# Mutating a minibinder against a DUF2442 domain protein

The starting design is a 70-residue minibinder that rests its third and fourth helices, and the loop between them, against a DUF2442 domain-containing protein from cf. Phormidesmis sp. LEGE 11477. All structures and binding outcomes here are computed, not measured.

Target sequence: MAVYEDDRLAVSAHYLASSRELELTLDDGSRHLIPVDRLEMVESIADAYVLIAKPTDGQLSDVKVWGGGTAVYWEPIEQVFRVNELIAGVYGRPAWMESVSISV

Starting binder: SEKAKEELRELKSKLTDEEEKRKVDEAIEIVEKYSDTEEILRQVTYLFEGMPDLQPVHIEVMLLVHRYAN

In silico complex, binder last:
């Protein structure tokens, strides 16, 4: 039986300022590094979703685990991301992913 | 709680996409079903799993739950 595939939950989340990465440690002991500058961070303005200004290290350092480990939350910038999507390399909507998916 | 549901209904009233509206209705059912805020946040995250096009609506729902469900 697969061990907890549907229960890949974050037990901790830390921002690494030296690399601008989110470090996720999961309940299976695995560690994942997510480049925060590749995340689609938007806010709602006048019926549209627009990208926020590039977050500072200070804003990113206040990351918390939410939803029993299913999501992460940055309160200063009001951003939420799903852990299962982050570890799968999904950082935003499909249009965002296409725009940042530059093959070299 | 009742405030979280009121705010979710207001969010729904501003949406035009039928799938987004349906997901907000399901979120209201989750708020009605569970009393623990962390469990509500978990269930809402599962509700939107696999739907990256709905990410902005998912975020708005999570913030409303956090603010008003205690």
């Amino acid at each position: 039986m697969a061990v907890y595939e549907d229960d890949r939950l974050a037990v901790s989340a830390h921002y690494l300022a030296s690399s601008r990465e989110l470090e996720l440690t999961l309940d299976d002991g695995s560690r994942h590094l997510i480049p925060v500058d590749r995340l689609e961070m938007v806010e709602s303005i006048a019926d549209a979703y627009v990208l926020i200004a590039k977050p500072t290290d200070g804003q990113l350092s206040d990351v918390k685990v939410w939803g029993g480990g299913t999501a992460v939350y940055w309160e200063p910038i009001e951003q939420v991301f799903r852990v299962n999507e982050l570890i799968a390399g999904v950082y935003g909507r499909p249009a965002w992913m296409e725009s940042v998916s530059i093959s070299v | 709680s009742e405030k979280a549901k009121e705010e979710l209904r207001e969010l729904k009233s501003k949406l035009t996409d039928e799938e987004e509206k349906r997901k907000v209705d399901e979120a209201i059912e989750i708020v009605e079903k569970y009393s623990d805020t962390e469990e509500i946040l978990r269930q809402v995250t599962y509700l939107f799993e696999g739907m990256p096009d709905l990410q902005p609506v998912h975020i708005e729902v999570m913030l409303l739950v956090h603010r008003y469900a205690n």

Helix 3 lies along target Trp66, Gly67, Gly68 and Thr70, and the loop reaches target Asn84 and Pro94. Helix 4 covers target strand residues including Tyr49, Tyr73, Val80 and Arg82. Residues belong to the binder unless marked as the target's. Each mutant is made from the running best and compared with it.

## 1. His66Val

Problem: Does His66Val in helix 4 improve predicted binding?

Solution: No, the mutant is predicted to bind worse. Both side chains touch target Trp66, but small, branched valine may cover that ring less well and suit a helix less. The starting design remains the running best.

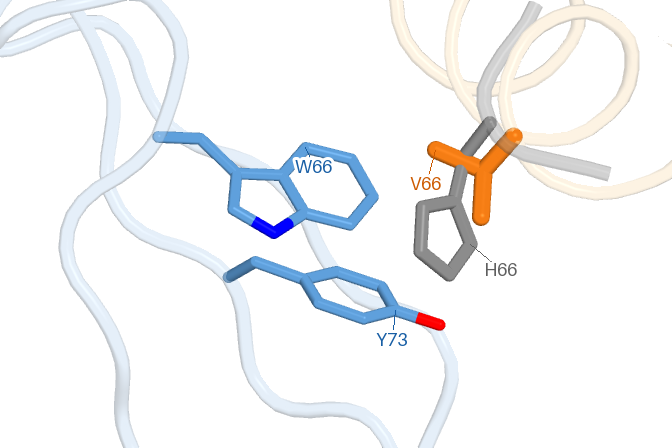
His66Val near target Trp66 and Tyr73, with the old side chain gray, the new one orange and target residues blue. Dashes in these pictures mark polar contacts in a single prediction; a bond that most other predictions lack is treated as absent in the text.

## 2. Tyr46Trp

Problem: Does Tyr46Trp in helix 3 push predicted affinity up or down?

Solution: Neither, it seems. Tryptophan rests on target Thr70 as tyrosine does, and its larger ring finds no new partner. Tyrosine stays.

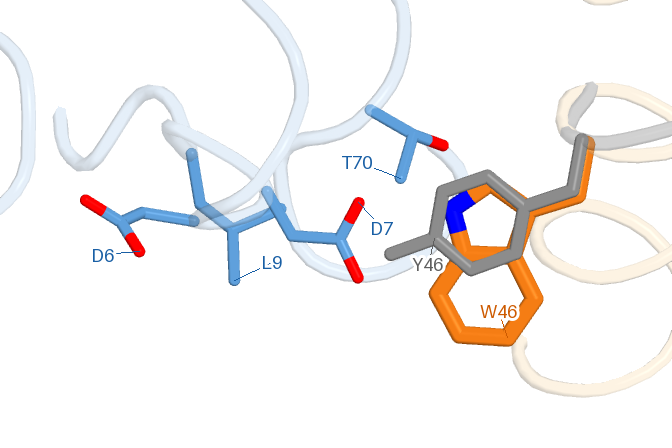
Tyr46Trp with target Asp7 and Thr70.

## 3. Arg42Leu and Thr45Tyr

Problem: What happens when helix 3 receives Arg42Leu and Thr45Tyr?

Solution: Predicted binding decreases. Position 42 trades target Gly67 for target Met1, while Tyr45 keeps threonine's contacts and adds a hydrogen bond to target Asn84. However, Glu38, Leu41 and Tyr46 lose contacts with target Gly67, Trp66 and Thr70, respectively. The bulky tyrosine may pry the helix away, though neither mutation is tested alone. Both are dropped.

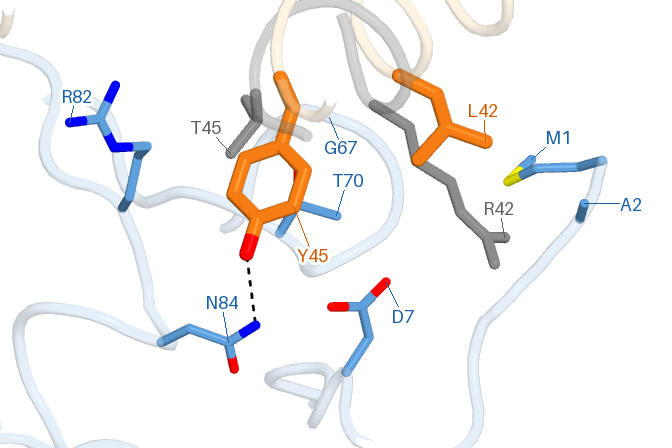
Arg42Leu and Thr45Tyr with target Met1, Gly67, Thr70, Arg82 and Asn84.

## 4. Arg42Asn and Pro52Tyr

Problem: Do Arg42Asn in helix 3 and Pro52Tyr in the loop strengthen predicted binding?

Solution: No, it weakens. Position 42 leaves target Gly67 for target Tyr4, and position 52 leaves target Pro94 for target Glu85 and Val90. Losing proline's rigidity could matter, but the two effects cannot be separated. Neither mutation is kept.

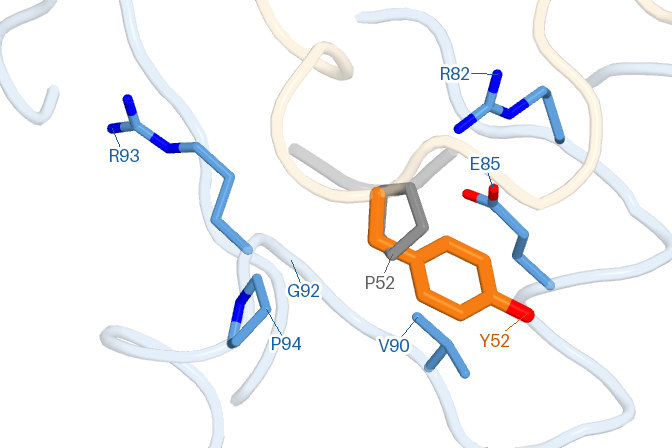
Pro52Tyr with target Glu85, Val90 and Pro94.

## 5. His58Gln

Problem: Which way does His58Gln in helix 4 move predicted affinity?

Solution: It hardly moves. Glutamine, like histidine, lies against target Arg82 and hydrogen-bonds to it, so either neutral hydrogen-bond acceptor seems to serve. Histidine stays.

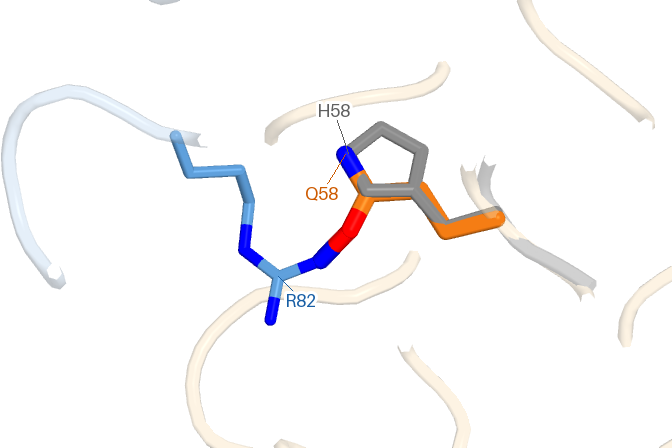
His58Gln beside target Arg82.

## 6. Glu49Gln and Asp53Tyr

Problem: Suppose the loop takes Glu49Gln and Asp53Tyr. What happens?

Solution: Predicted binding stays put. Position 49 loses its hydrogen bond to target Asn84, while Tyr53 touches target Pro94 as aspartate does. Neither acid appears essential, and the running best is unchanged.

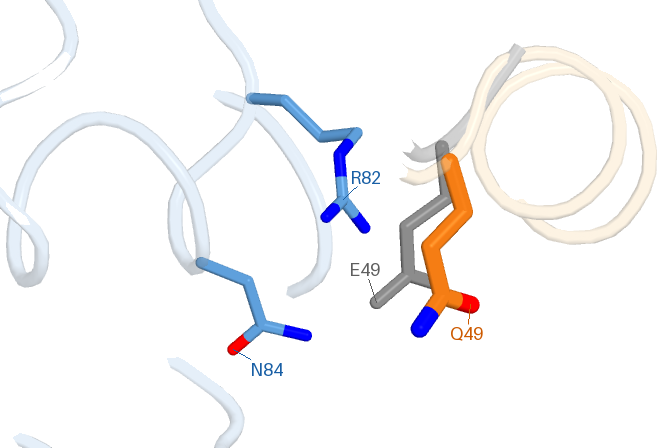
Glu49Gln with target Arg82 and Asn84.

## 7. Tyr46His

Problem: Does Tyr46His make the binder bind better?

Solution: No, predicted binding is about the same. Histidine exchanges the contact with target Thr70 for a hydrogen bond to target Asp7, which also forms a salt bridge with Arg42. These polar gains may only offset the lost packing. Tyrosine stays.

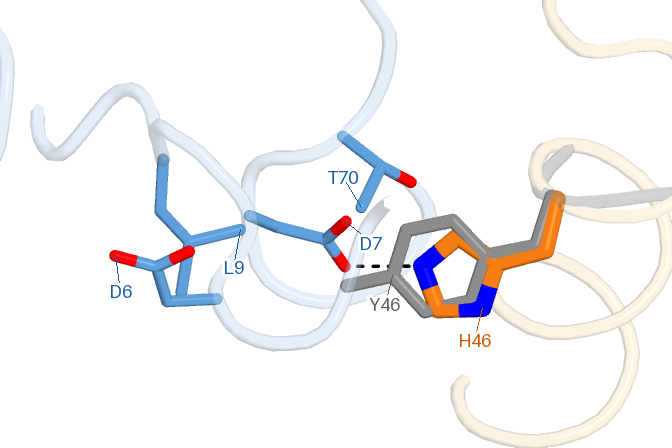
Tyr46His with target Asp7 and Thr70.

## 8. Met62Phe

Problem: Does Met62Phe in helix 4 raise or lower predicted affinity?

Solution: It raises it. Phenylalanine keeps methionine's contacts with target Trp66 and Val80 and adds target Tyr73, although Ile59 loosens from target Val80. A rigid ring plausibly fits this aromatic patch better than a flexible chain. This mutant becomes the running best.

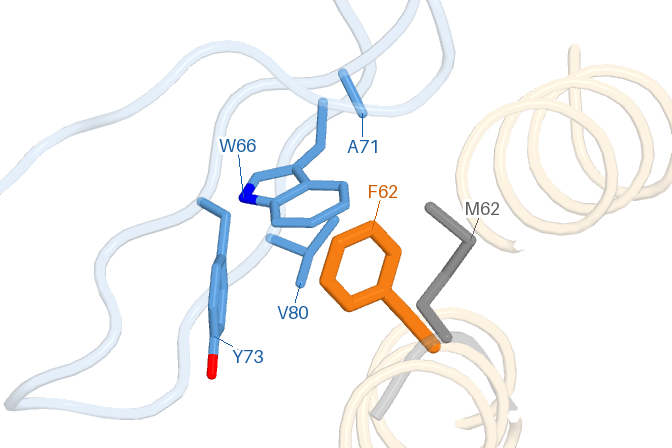
Met62Phe with target Trp66, Tyr73 and Val80.

## 9. Ile59Gln

Problem: What follows from introducing Ile59Gln in helix 4?

Solution: Predicted binding increases. Isoleucine only grazes the target, whereas glutamine hydrogen-bonds to the backbone of target Val42 and Val80 and lies against target Gln79 and Val80. Its amide probably satisfies backbone groups that a hydrocarbon cannot, outweighing hydrogen bonds lost elsewhere, including one from Gln55 to target Arg82. Gln59 is carried forward.

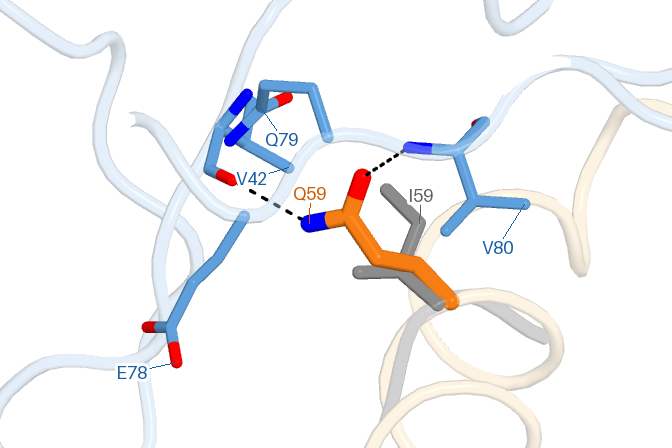
Ile59Gln with target Val42, Gln79 and Val80.

## 10. Gln55Asn

Problem: Does Gln55Asn, early in helix 4, improve binding?

Solution: Yes, predicted binding goes up. Glutamine leans on target Phe81, while asparagine hydrogen-bonds to target Arg82. The backbone of Phe48 also replaces that of Met51 as a partner for this arginine. The shorter side chain may place its amide more suitably. Asn55 joins the running best.

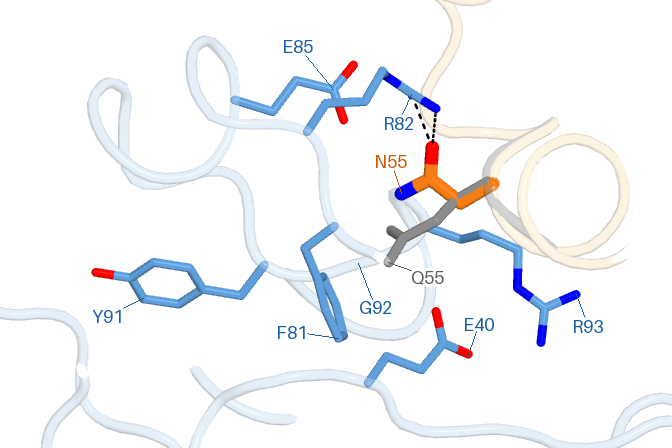
Gln55Asn with target Phe81 and Arg82.

## 11. Glu7Lys and Thr45Ser

Problem: Do Glu7Lys in helix 1 and Thr45Ser in helix 3 push predicted affinity up or down?

Solution: Up. Serine keeps threonine's contacts with target Thr70 and Arg82 and adds a hydrogen bond to target Thr70. Position 7 has no lasting target contact before or after, but could affect overall charge or helix stability, so neither mutation can take sole credit. Both are carried forward.

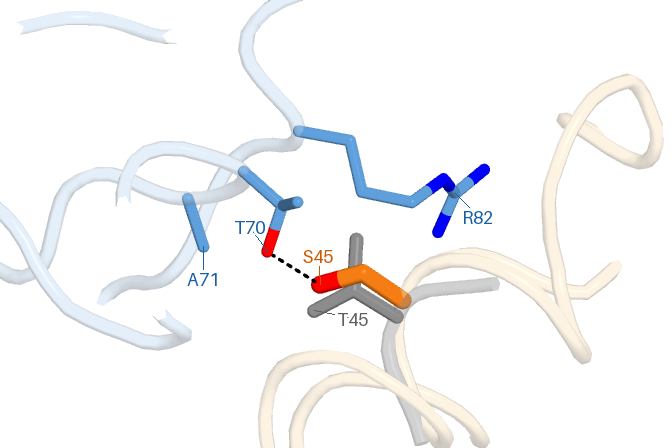
Thr45Ser with target Thr70 and Arg82.

## 12. Phe62Ala

Problem: What happens to binding with Phe62Ala?

Solution: Predicted binding stays about level. Alanine still touches target Trp66 and Val80 but loses target Tyr73, while Leu63 gains target Val80. The contacts do not fully explain this tolerance, but the ring that helped earlier seems dispensable in this later design. Phenylalanine stays.

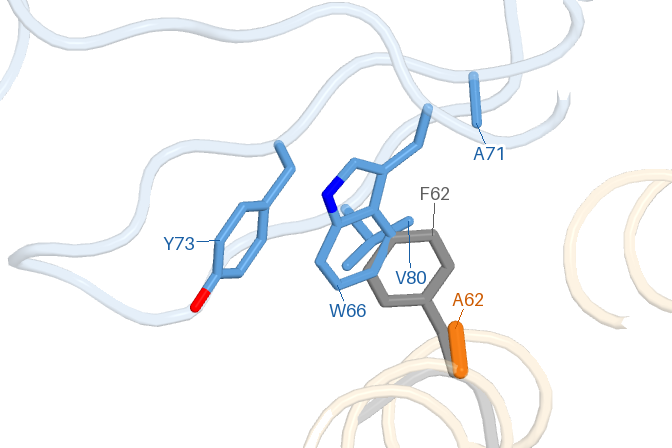
Phe62Ala with target Trp66, Tyr73 and Val80.

## 13. Arg42Gly

Problem: Does Arg42Gly strengthen binding?

Solution: No, the prediction is much the same. Arginine rests on target Gly67, and glycine only brushes it and target Thr70. That contact apparently contributes little, which hints that the partner mutations mattered in mutants 3 and 4. Arginine stays.

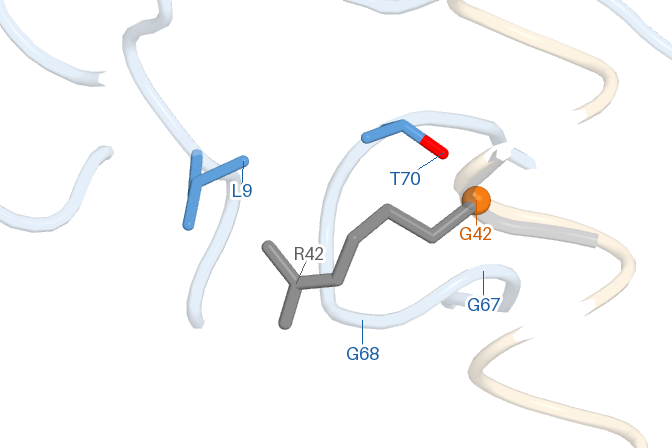
Arg42Gly with target Gly67 and Thr70.

## 14. His58Lys

Problem: Does His58Lys send predicted affinity up or down?

Solution: Sharply down. Lysine still lies against target Arg82, but hydrogen-bonds to the backbone of target Val80 instead, and the contacts of Ser45 rearrange. Unlike histidine or glutamine, charged lysine cannot accept a hydrogen bond from arginine and probably repels it. Histidine stays.

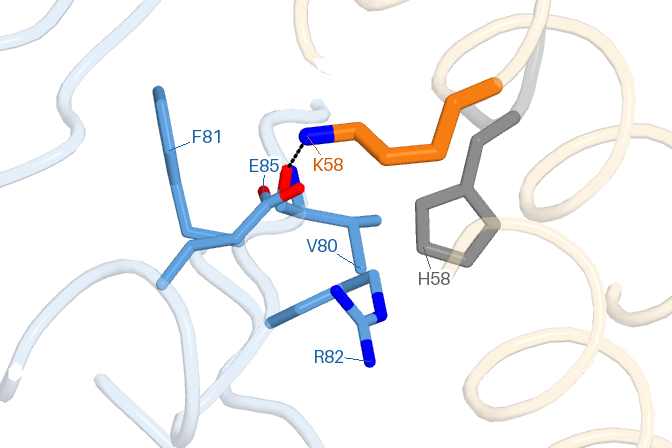
His58Lys with target Val80 and Arg82.

## 15. Glu38Asp and Asp53Leu

Problem: What happens with Glu38Asp in helix 3 and Asp53Leu in the loop?

Solution: Predicted binding falls steeply, and the binder shifts on the target. Position 38 loses its contact with target Trp66 and its hydrogen bonds to the backbone of target Gly67 and Gly68. Position 53 leaves target Pro94 for target Phe81, Glu85, Tyr91 and Gly92. Aspartate may be too short, or leucine may pull the loop elsewhere. Both mutations are dropped.

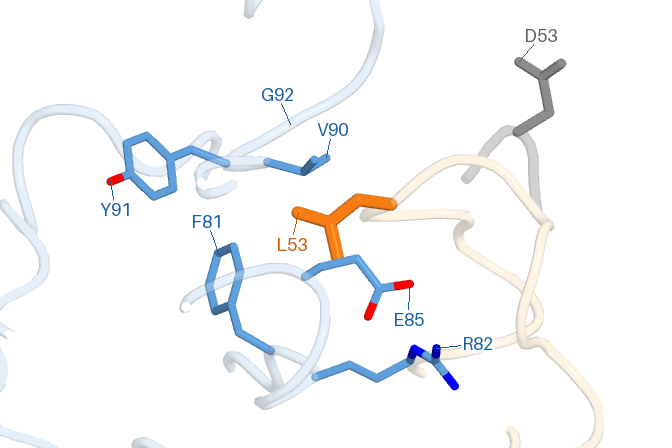
Asp53Leu with target Phe81, Glu85, Tyr91 and Gly92, the old binder overlaid on the new pose.

## 16. Glu49Gly

Problem: Does Glu49Gly in the loop improve binding?

Solution: No, predicted binding barely changes. Glutamate here sits near the similarly charged target Asp6, while glycine only skims target Arg82 and Glu85. Any relief from repulsion may be offset by a floppier loop. Glutamate stays.

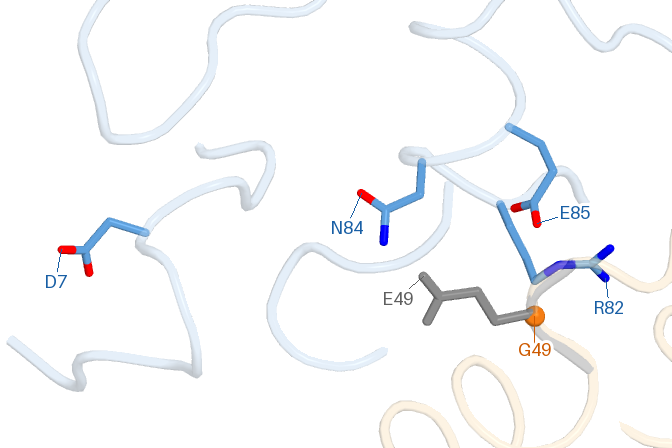
Glu49Gly with target Arg82 and Glu85.

## What this target wants

The best design is mutant 11, which carries Glu7Lys, Thr45Ser, Gln55Asn, Ile59Gln and Met62Phe and is predicted to bind far better than the starting design.

Final binder: SEKAKEKLRELKSKLTDEEEKRKVDEAIEIVEKYSDTEEILRQVSYLFEGMPDLNPVHQEVFLLVHRYAN

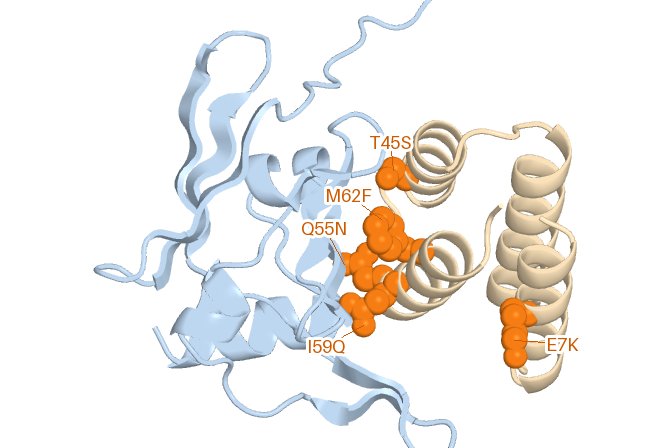
The whole final complex, with the target pale blue, the binder pale orange and side chains that differ from the start as orange spheres.

The predictions favor neutral polar side chains in helix 4: asparagine at 55 and histidine or glutamine at 58 for target Arg82, and glutamine at 59 for the backbone of target Val42 and Val80. Against target Trp66 and Tyr73, they prefer histidine to valine at 66 and phenylalanine to methionine at 62, although alanine later does about as well at 62. Pro56, Glu60 and Leu63 also line the interface but are untested.

On evidence from paired mutations only, the predictions also favor a small hydroxyl at 45, a glutamate at 38 long enough to reach the target's glycine loop, and proline at 52. Positions 42, 46 and 49 tolerate some substitutions without gain. The clearest thing to avoid is a positive charge at 58, beside target Arg82. Tyrosine at 45 or 52, aspartate at 38 and leucine at 53 also warrant caution, since each appears in a pair with weaker predicted binding.